# Mutations of a minibinder against a thioredoxin domain-containing protein

The target is a thioredoxin domain-containing protein.

Target sequence: MSRLRTPPGPDERFQGPRDAPVILVEYGDYQCPYCGQAYWEVKQLQQRMGPRMGFVFRDFPLTQAHPQALQAAEAAHAADAQGHFWRMHDLLFENQDRLERSGLLALAEALTLDLDRFRADLDSHRFEERVRRDFMDGVRSGVNGTPTFFANGHRHDGPFDARTLLEALTGGLGASR

Starting binder sequence: MPETTDIITRTRAPYPGALPDRLLREPGVTLIAASDDGSFYRFQDADGNILNVRLLRPDEPAR

This is the structural model for those sequences.
Amino acid sequence: MSRLRTPPGPDERFQGPRDAPVILVEYGDYQCPYCGQAYWEVKQLQQRMGPRMGFVFRDFPLTQAHPQALQAAEAAHAADAQGHFWRMHDLLFENQDRLERSGLLALAEALTLDLDRFRADLDSHRFEERVRRDFMDGVRSGVNGTPTFFANGHRHDGPFDARTLLEALTGGLGASR
Amino acid sequence: MPETTDIITRTRAPYPGALPDRLLREPGVTLIAASDDGSFYRFQDADGNILNVRLLRPDEPAR
Repeated sequence: MSRLRTPPGPDERFQGPRDAPVILVEYGDYQCPYCGQAYWEVKQLQQRMGPRMGFVFRDFPLTQAHPQALQAAEAAHAADAQGHFWRMHDLLFENQDRLERSGLLALAEALTLDLDRFRADLDSHRFEERVRRDFMDGVRSGVNGTPTFFANGHRHDGPFDARTLLEALTGGLGASR
Repeated sequence: MPETTDIITRTRAPYPGALPDRLLREPGVTLIAASDDGSFYRFQDADGNILNVRLLRPDEPAR
């Protein structure tokens, strides 16, 4: 079973505590419909686990099938440069039918981002290399499609509903405690 | 240190060749070998790591 080659780093965006006893890493694609489904399952899981779980999202755009995935990933990082990664991440998955440039600008406006800065970041492809680094890190960890989850560094091969992911993170110990 | 990664396509790819198609476009990634039937690709990344991508048919067991 593949293991995560690149553990979450100090500069990585965590949702939840960095010292949480369990860590879920997702390689995902904002244009992937299965990743859109997984987004809601992860939200449910986060509500159940609270501070016991940390979550990391990494980009894995398969651009031949998902032509807007790269620019959506760049938008999340441009929002991160203004302190709003997770808010933009949420909006991107909640608005998967609006990922062309005008849609991305509307989402940035809804977050009250500096639109001139956001627009400049997108037009210069400022964050493209960061997205490509995530992609190649995923490939080196054996990722071949999205969503792919690693539960405590172990690749999760199976359904990604919240209950199944909980079992993978806890080995069932959460039920007995 | 250079490593070898074996990647087997699964149902979560948008289509079976999506990963090799994307890797063929990746700067610093070199195609080293491909099978005649398109079921296998070997790439090398810029750090020298070997990426073996095998495309399984839907009913084929992984090995």

All structures and outcomes described here are computed predictions, not experimental measurements.

## The binder's sheet and the loop before its helix

Trial 1. With Arg12 to Asp and Leu51 to Tyr introduced into the binder, predicted affinity rises. Arg12 touches target Gly145 and Thr146 and hydrogen-bonds to the backbone of target Pro147 and Gly158, whereas Asp12 has no lasting contact. Leu51 meets only target Val139, while Tyr51 also reaches target Met136 and Arg140, hydrogen-bonding to the latter. This wider coverage may outweigh the lost loop contacts. The variant becomes the baseline.

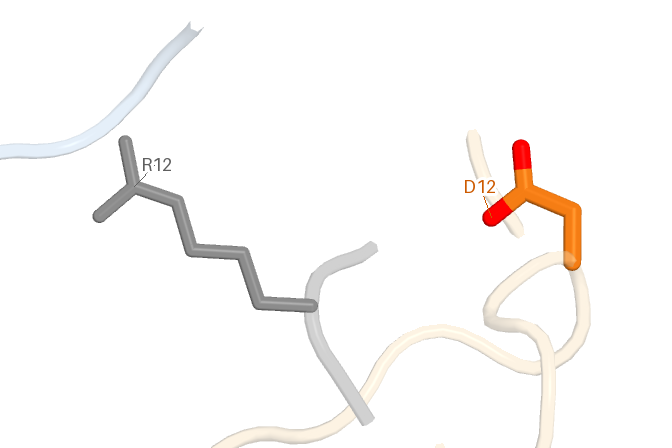
Arg12 to Asp, with the old binder overlaid on the new pose (old side chain gray, new orange); target residues, blue in other close-ups, are too distant to appear. The close-ups each come from a single predicted structure, whose polar contacts are dashed; the text goes by what most predictions agree on, which may be fewer bonds.

Trial 2. The consequence of Ile8 to Tyr and Tyr15 to Phe is weakened predicted binding. Position 8 keeps its backbone hydrogen bond to target Asn144. The ring at position 15 loses its hydroxyl and moves from target Ala65 to target Tyr34 and His66. These contacts do not clearly explain the decline, and the baseline stands.

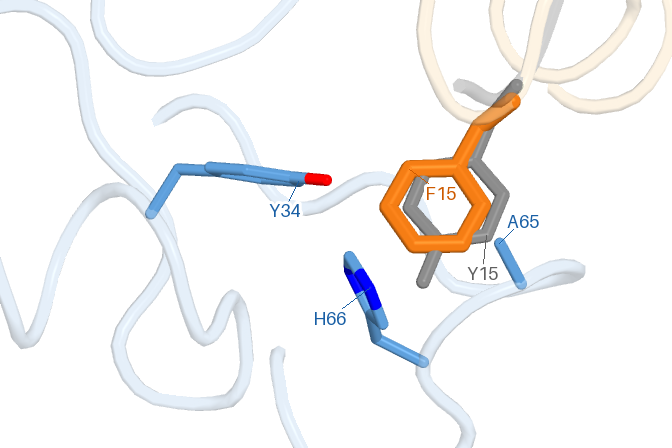
Tyr15 to Phe, with target Tyr34, Ala65 and His66.

Trial 3. Following Asp6 to Glu, Tyr15 to Gln, Gly17 to Glu and Arg22 to Ala, modelled affinity increases over the baseline. Gln15 exchanges contact with target Ala65 for a hydrogen bond to target His66. Ala22 gives up arginine's hydrogen bond to the backbone of target Pro61, keeps target Phe135 and adds target Leu62. Binder Glu26 now reaches that phenylalanine too, so a small side chain may let the helix settle against this nonpolar patch. Positions 6 and 17 make no stable contact before or after. All four mutations are carried forward.

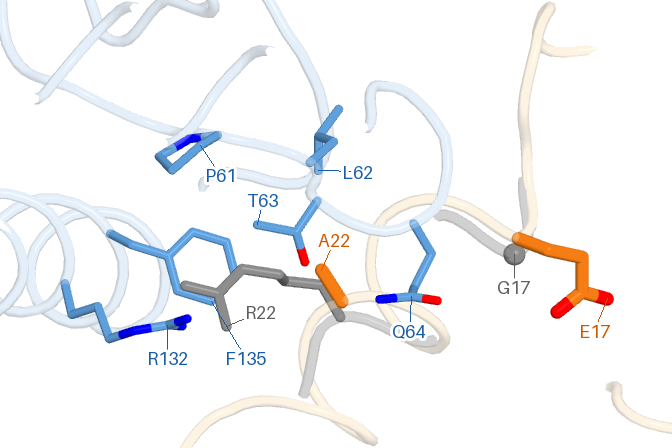
Arg22 to Ala and Gly17 to Glu, with target Pro61, Leu62 and Phe135.

## The strands and helix around target residues 132–144

Trial 4. If the binder undergoes Arg25 to Val, Asp45 to Gly and Asn49 to Arg, its complex is expected to form far less readily. In the baseline, Arg25 rests on target Gln64, Asp45 grazes target Arg140, and Asn49 has no steady partner. The variant cannot be placed reliably, so its contacts are unknown. Glycine may destabilize the strand, and the baseline is retained.

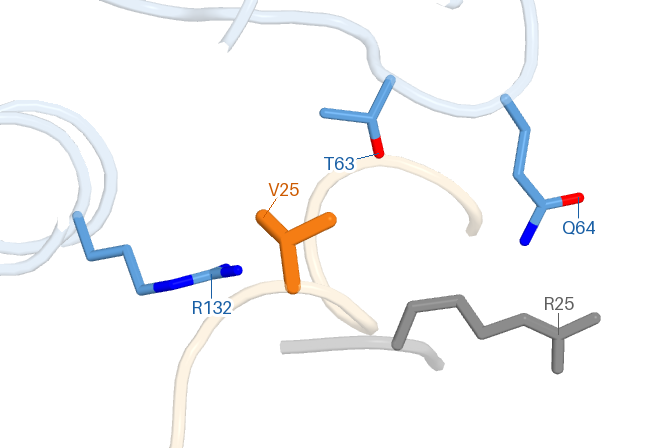
Arg25 to Val, with target Thr63, Gln64 and Arg132.

Trial 5. With Glu3 to Gly, Ile7 to Val, Pro14 to Ile and Tyr51 to Ser introduced, predicted affinity falls sharply, leaving no dependable pose. In the baseline, Ile7 touches target Gly142 and Asn144, and Pro14 touches target Tyr34. Glycine cannot keep the salt bridge to target Arg5, and serine is probably too small to cover the surface under Tyr51.

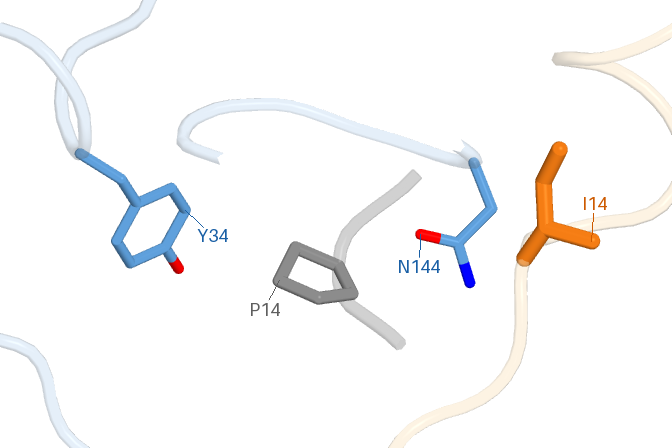
Pro14 to Ile, overlaid on the baseline pose, with target Tyr34 and Asn144.

Trial 6. The consequence of Thr5 to Asn, Ile8 to Tyr, Leu19 to Trp and Tyr51 to Glu is greatly weakened modelled binding, with the new contacts unresolved. Leu19 sits among target Phe60, Phe135 and Asn144, where tryptophan may be too bulky. Glu51 would bring a charge to the nonpolar target residues Met136 and Val139.

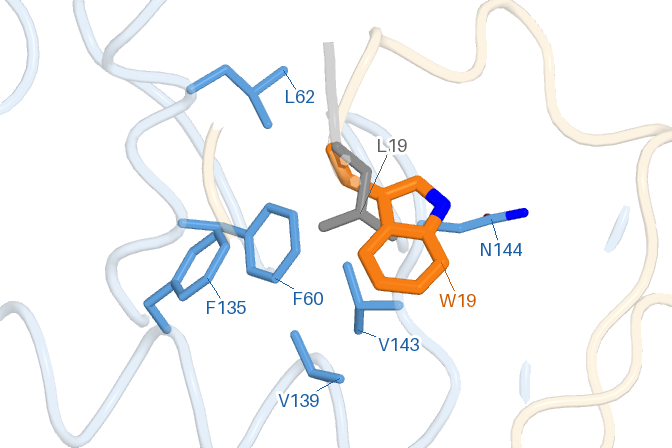
Leu19 to Trp, with target Phe60, Phe135 and Asn144.

Trial 7. Following Thr5 to Val, Ile7 to Gln and Pro27 to Trp, computed affinity decreases steeply, and the binder's placement is uncertain. Thr5 originally lies against target Arg140, and Pro27 against target Arg132. Losing proline may loosen the loop after the helix, while glutamine may fit poorly where Ile7 meets target Gly142 and Asn144.

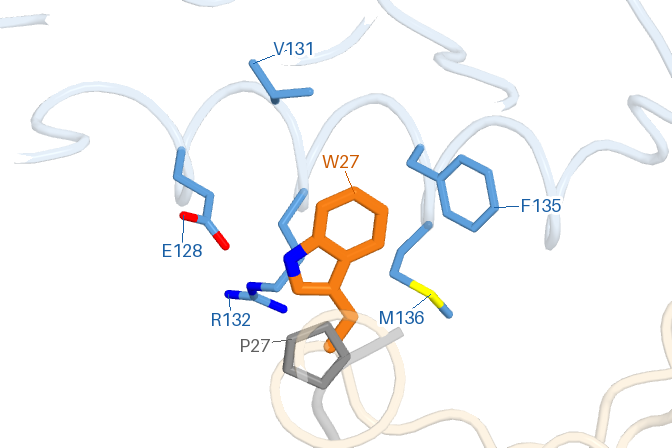
Pro27 to Trp, with target Arg132, Phe135 and Met136.

Trial 8. If the binder undergoes Ile7 to Val, Arg25 to Ala, Pro27 to Leu and Asp45 to Glu, its complex is predicted to form far less readily. No trustworthy arrangement emerges. The mutations shorten the side chains facing target Asn144 and Gln64 and again remove the proline beside target Arg132, but their effects cannot be separated.

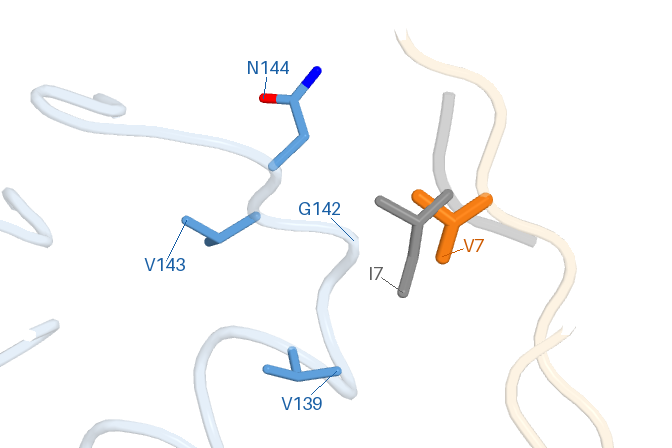
Ile7 to Val, overlaid on the baseline pose, with target Val139, Gly142 and Asn144.

Trial 9. With Glu3 to Asp, Ala18 to Glu, Asp21 to Leu and Val29 to Ala introduced, predicted affinity falls greatly, and the pose is undetermined. Judging from the baseline, Glu18 would place a charge against target Leu62, while the shorter Asp3 and Ala29 may fail to reach target Arg5 and Met136, respectively.

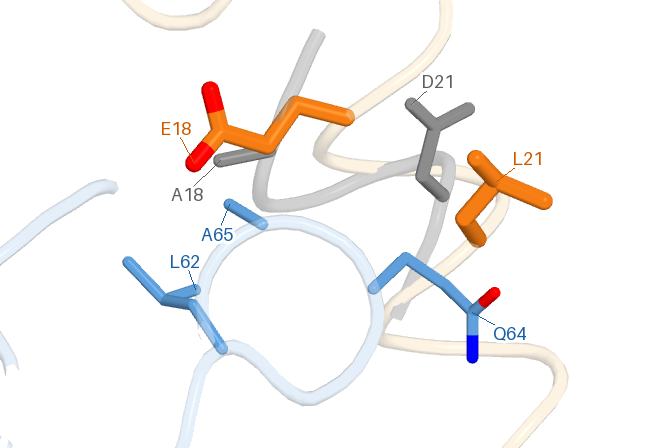
Ala18 to Glu and Asp21 to Leu, overlaid on the baseline pose, with target Leu62, Gln64 and Ala65.

Trial 10. The consequence of Ile7 to Trp, Ile8 to Ser, Glu26 to Ser and Tyr51 to Leu is much weaker predicted binding, without a credible model of the complex. Serine cannot replace Glu26's salt bridge to target Arg132, and leucine lacks the hydroxyl that suits Tyr51 to target Arg140. Either loss may contribute.

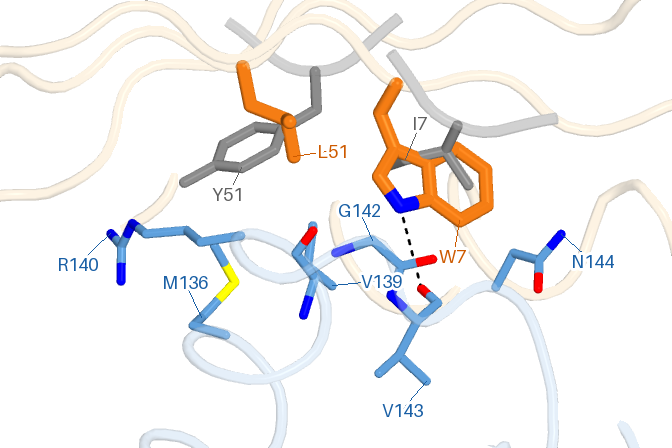
Ile7 to Trp and Tyr51 to Leu, with target Met136, Val139, Arg140 and Asn144.

## The binder's helix and its flanking loops

Trial 11. Following Gln15 to Met and Ala18 to Gly, modelled affinity decreases from the baseline, still that of trial 3. Met15 touches target Leu62, Ala65 and His66 but loses the hydrogen bond to the histidine. Gly18 only brushes target Leu62, where alanine's methyl group rested. A new hydrogen bond from binder Arg25 to target Gln64 apparently does not compensate.

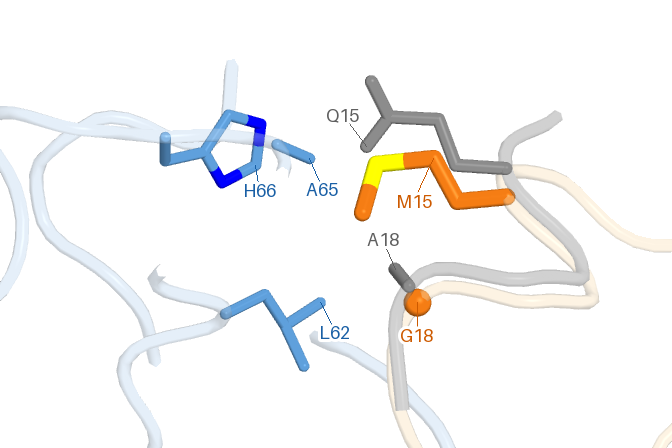
Gln15 to Met and Ala18 to Gly, with target Leu62, Ala65 and His66.

Trial 12. If the binder undergoes Thr5 to Trp and Glu26 to Tyr, its complex is expected to form much less readily. Trp5 keeps target Arg140 and adds target Arg5. Tyr26 still meets target Arg132 and Met136, but the salt bridge and the contact with target Phe135 disappear. The binder shifts, bringing its Ile7 and Leu23 onto target Val139 and drawing its Val29 off target Met136. Added bulk seems a poor substitute for the charge pair.

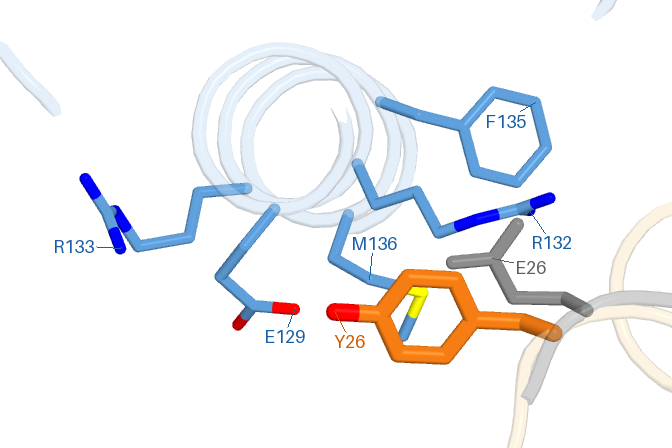
Glu26 to Tyr, with target Arg132, Phe135 and Met136.

Trial 13. With Ala18 to Met, Leu19 to Ile, Asp21 to Thr and Pro27 to Gln introduced, computed affinity falls steeply, and the new contacts cannot be assigned. Isoleucine and threonine branch close to the backbone, which may unsettle the helix facing target Phe60, Leu62, Gln64 and Phe135.

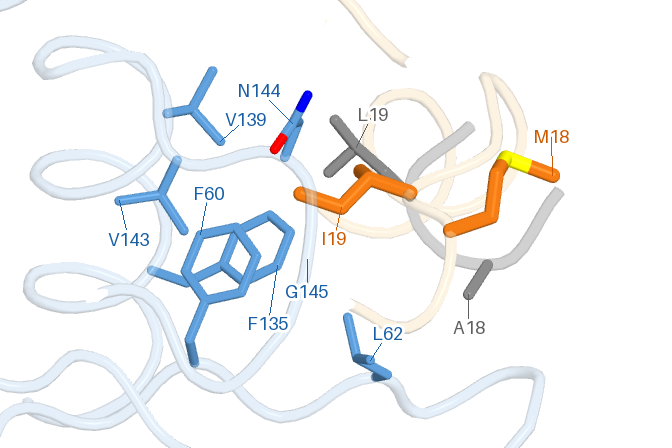
Leu19 to Ile and Ala18 to Met, with target Phe60, Leu62 and Phe135.

Trial 14. The consequence of Glu3 to Tyr, Glu26 to Thr and Val29 to Phe is severely weakened predicted binding, with no well-defined pose. The glutamates that pair with target Arg5 and Arg132 are gone, and Phe29 may crowd target Met136 where valine fitted.

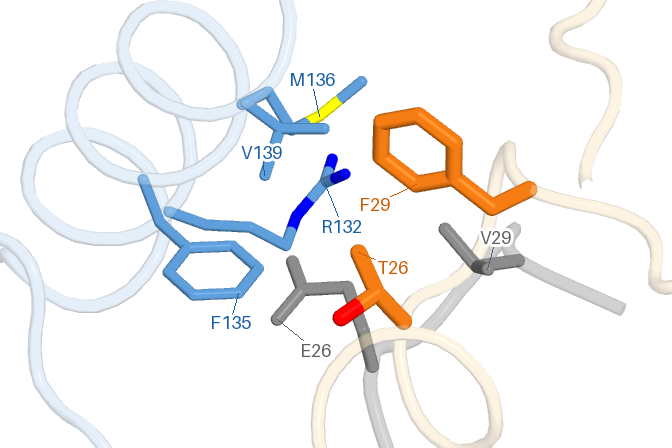
Glu26 to Thr and Val29 to Phe, with target Arg132, Phe135 and Met136.

Trial 15. Following Gln15 to Phe, Asp21 to Glu, Ala22 to Arg and Arg25 to Gln, predicted affinity decreases. Phe15 trades the hydrogen bond to target His66 for contact with target Ala65. Arg22 regains the backbone of target Pro61 but leaves target Leu62, and binder Glu26 loses target Phe135. Glu21 stays on target Gln64, which Gln25 scarcely reaches. The decline may reflect this partial reversal of trial 3.

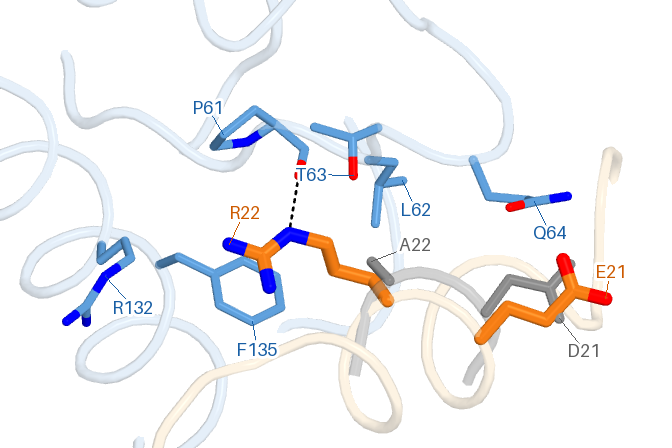
Ala22 to Arg and Asp21 to Glu, with target Pro61, Leu62, Gln64 and Phe135.

Trial 16. If the binder undergoes Pro20 to Val, Asp21 to Leu and Ala62 to Val, its complex is predicted to form more readily. Leu21 lies against target Gln64 as aspartate did, binder positions 20 and 62 remain without stable contacts, and binder Ala22 loses target Leu62. Contacts alone do not explain the gain, though leucine may favor the helix. Its presence here suggests that other mutations drove the loss in trial 9. This variant becomes the baseline.

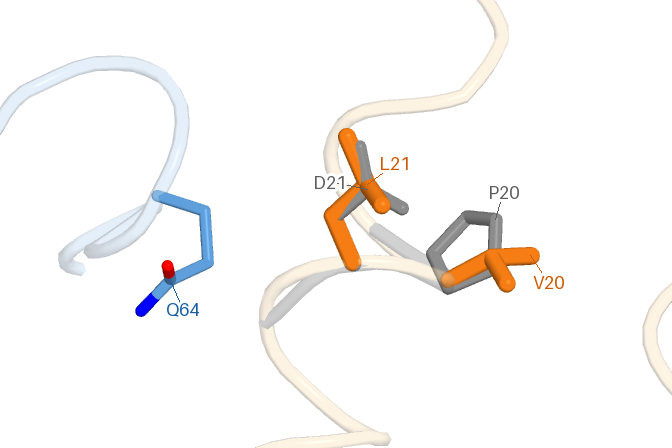
Asp21 to Leu and Pro20 to Val, with target Gln64.

Trial 17. With Ile8 to Met, Leu21 to Tyr, Leu23 to Ile and Glu26 to Asp introduced, modelled affinity falls sharply, and the binder has no reliable placement. Aspartate keeps the charge but may be too short to pair with target Arg132. Isoleucine may disturb the fit that Leu23 has against target Phe135 and Met136.

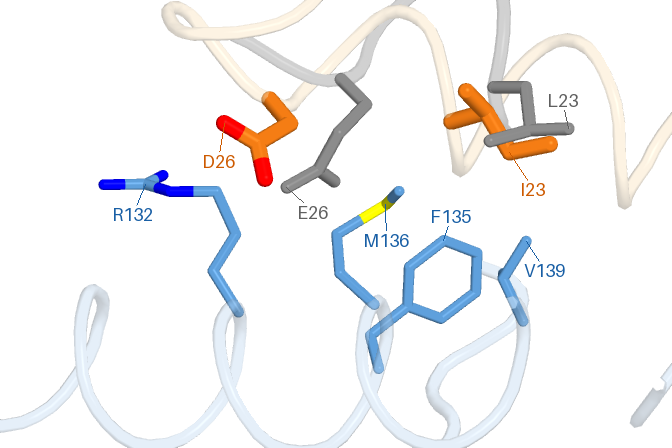
Glu26 to Asp and Leu23 to Ile, with target Arg132, Phe135 and Met136.

## The whole interface

The best design is that of trial 16, which also carries the mutations of trials 1 and 3 and is predicted to bind far better than the starting binder.

Final binder sequence: MPETTEIITRTDAPQPEALVLALLREPGVTLIAASDDGSFYRFQDADGNIYNVRLLRPDEPVR

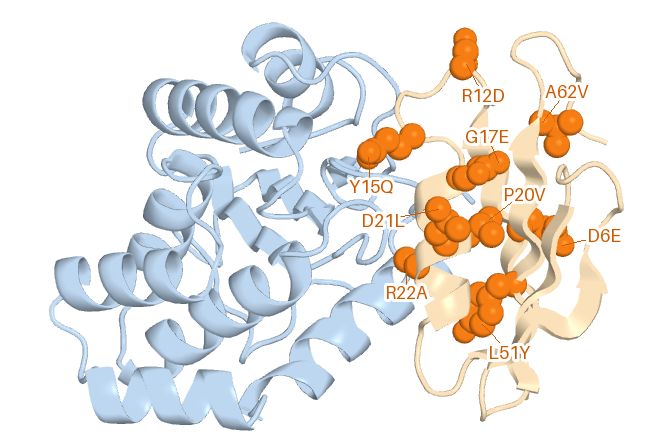
The final complex, with the target pale blue, the binder pale orange and side chains that differ from the start as orange spheres.

The predictions favor nonpolar cover for target Phe60, Phe135, Met136 and Val139, supplied by binder Leu19, Ala22, Leu23, Val29 and the ring of Tyr51. Around this core, they favor glutamates at binder positions 3 and 26 to pair with target Arg5 and Arg132, with binder Pro27 beside the latter. On the first strand, Thr5 rests on target Arg140, while Ile7 and the backbone of Ile8 engage target Asn144. Facing target residues 62–66, the preferred binder has a polar group at position 15, alanine at 18 and leucine at 21.

The predictions disfavor variants that replace binder Ile7, Leu19, Pro27 or Tyr51, remove or shorten the salt-bridging glutamates, or restore arginine at position 22. Because every trial combines mutations, each single-position preference remains an inference.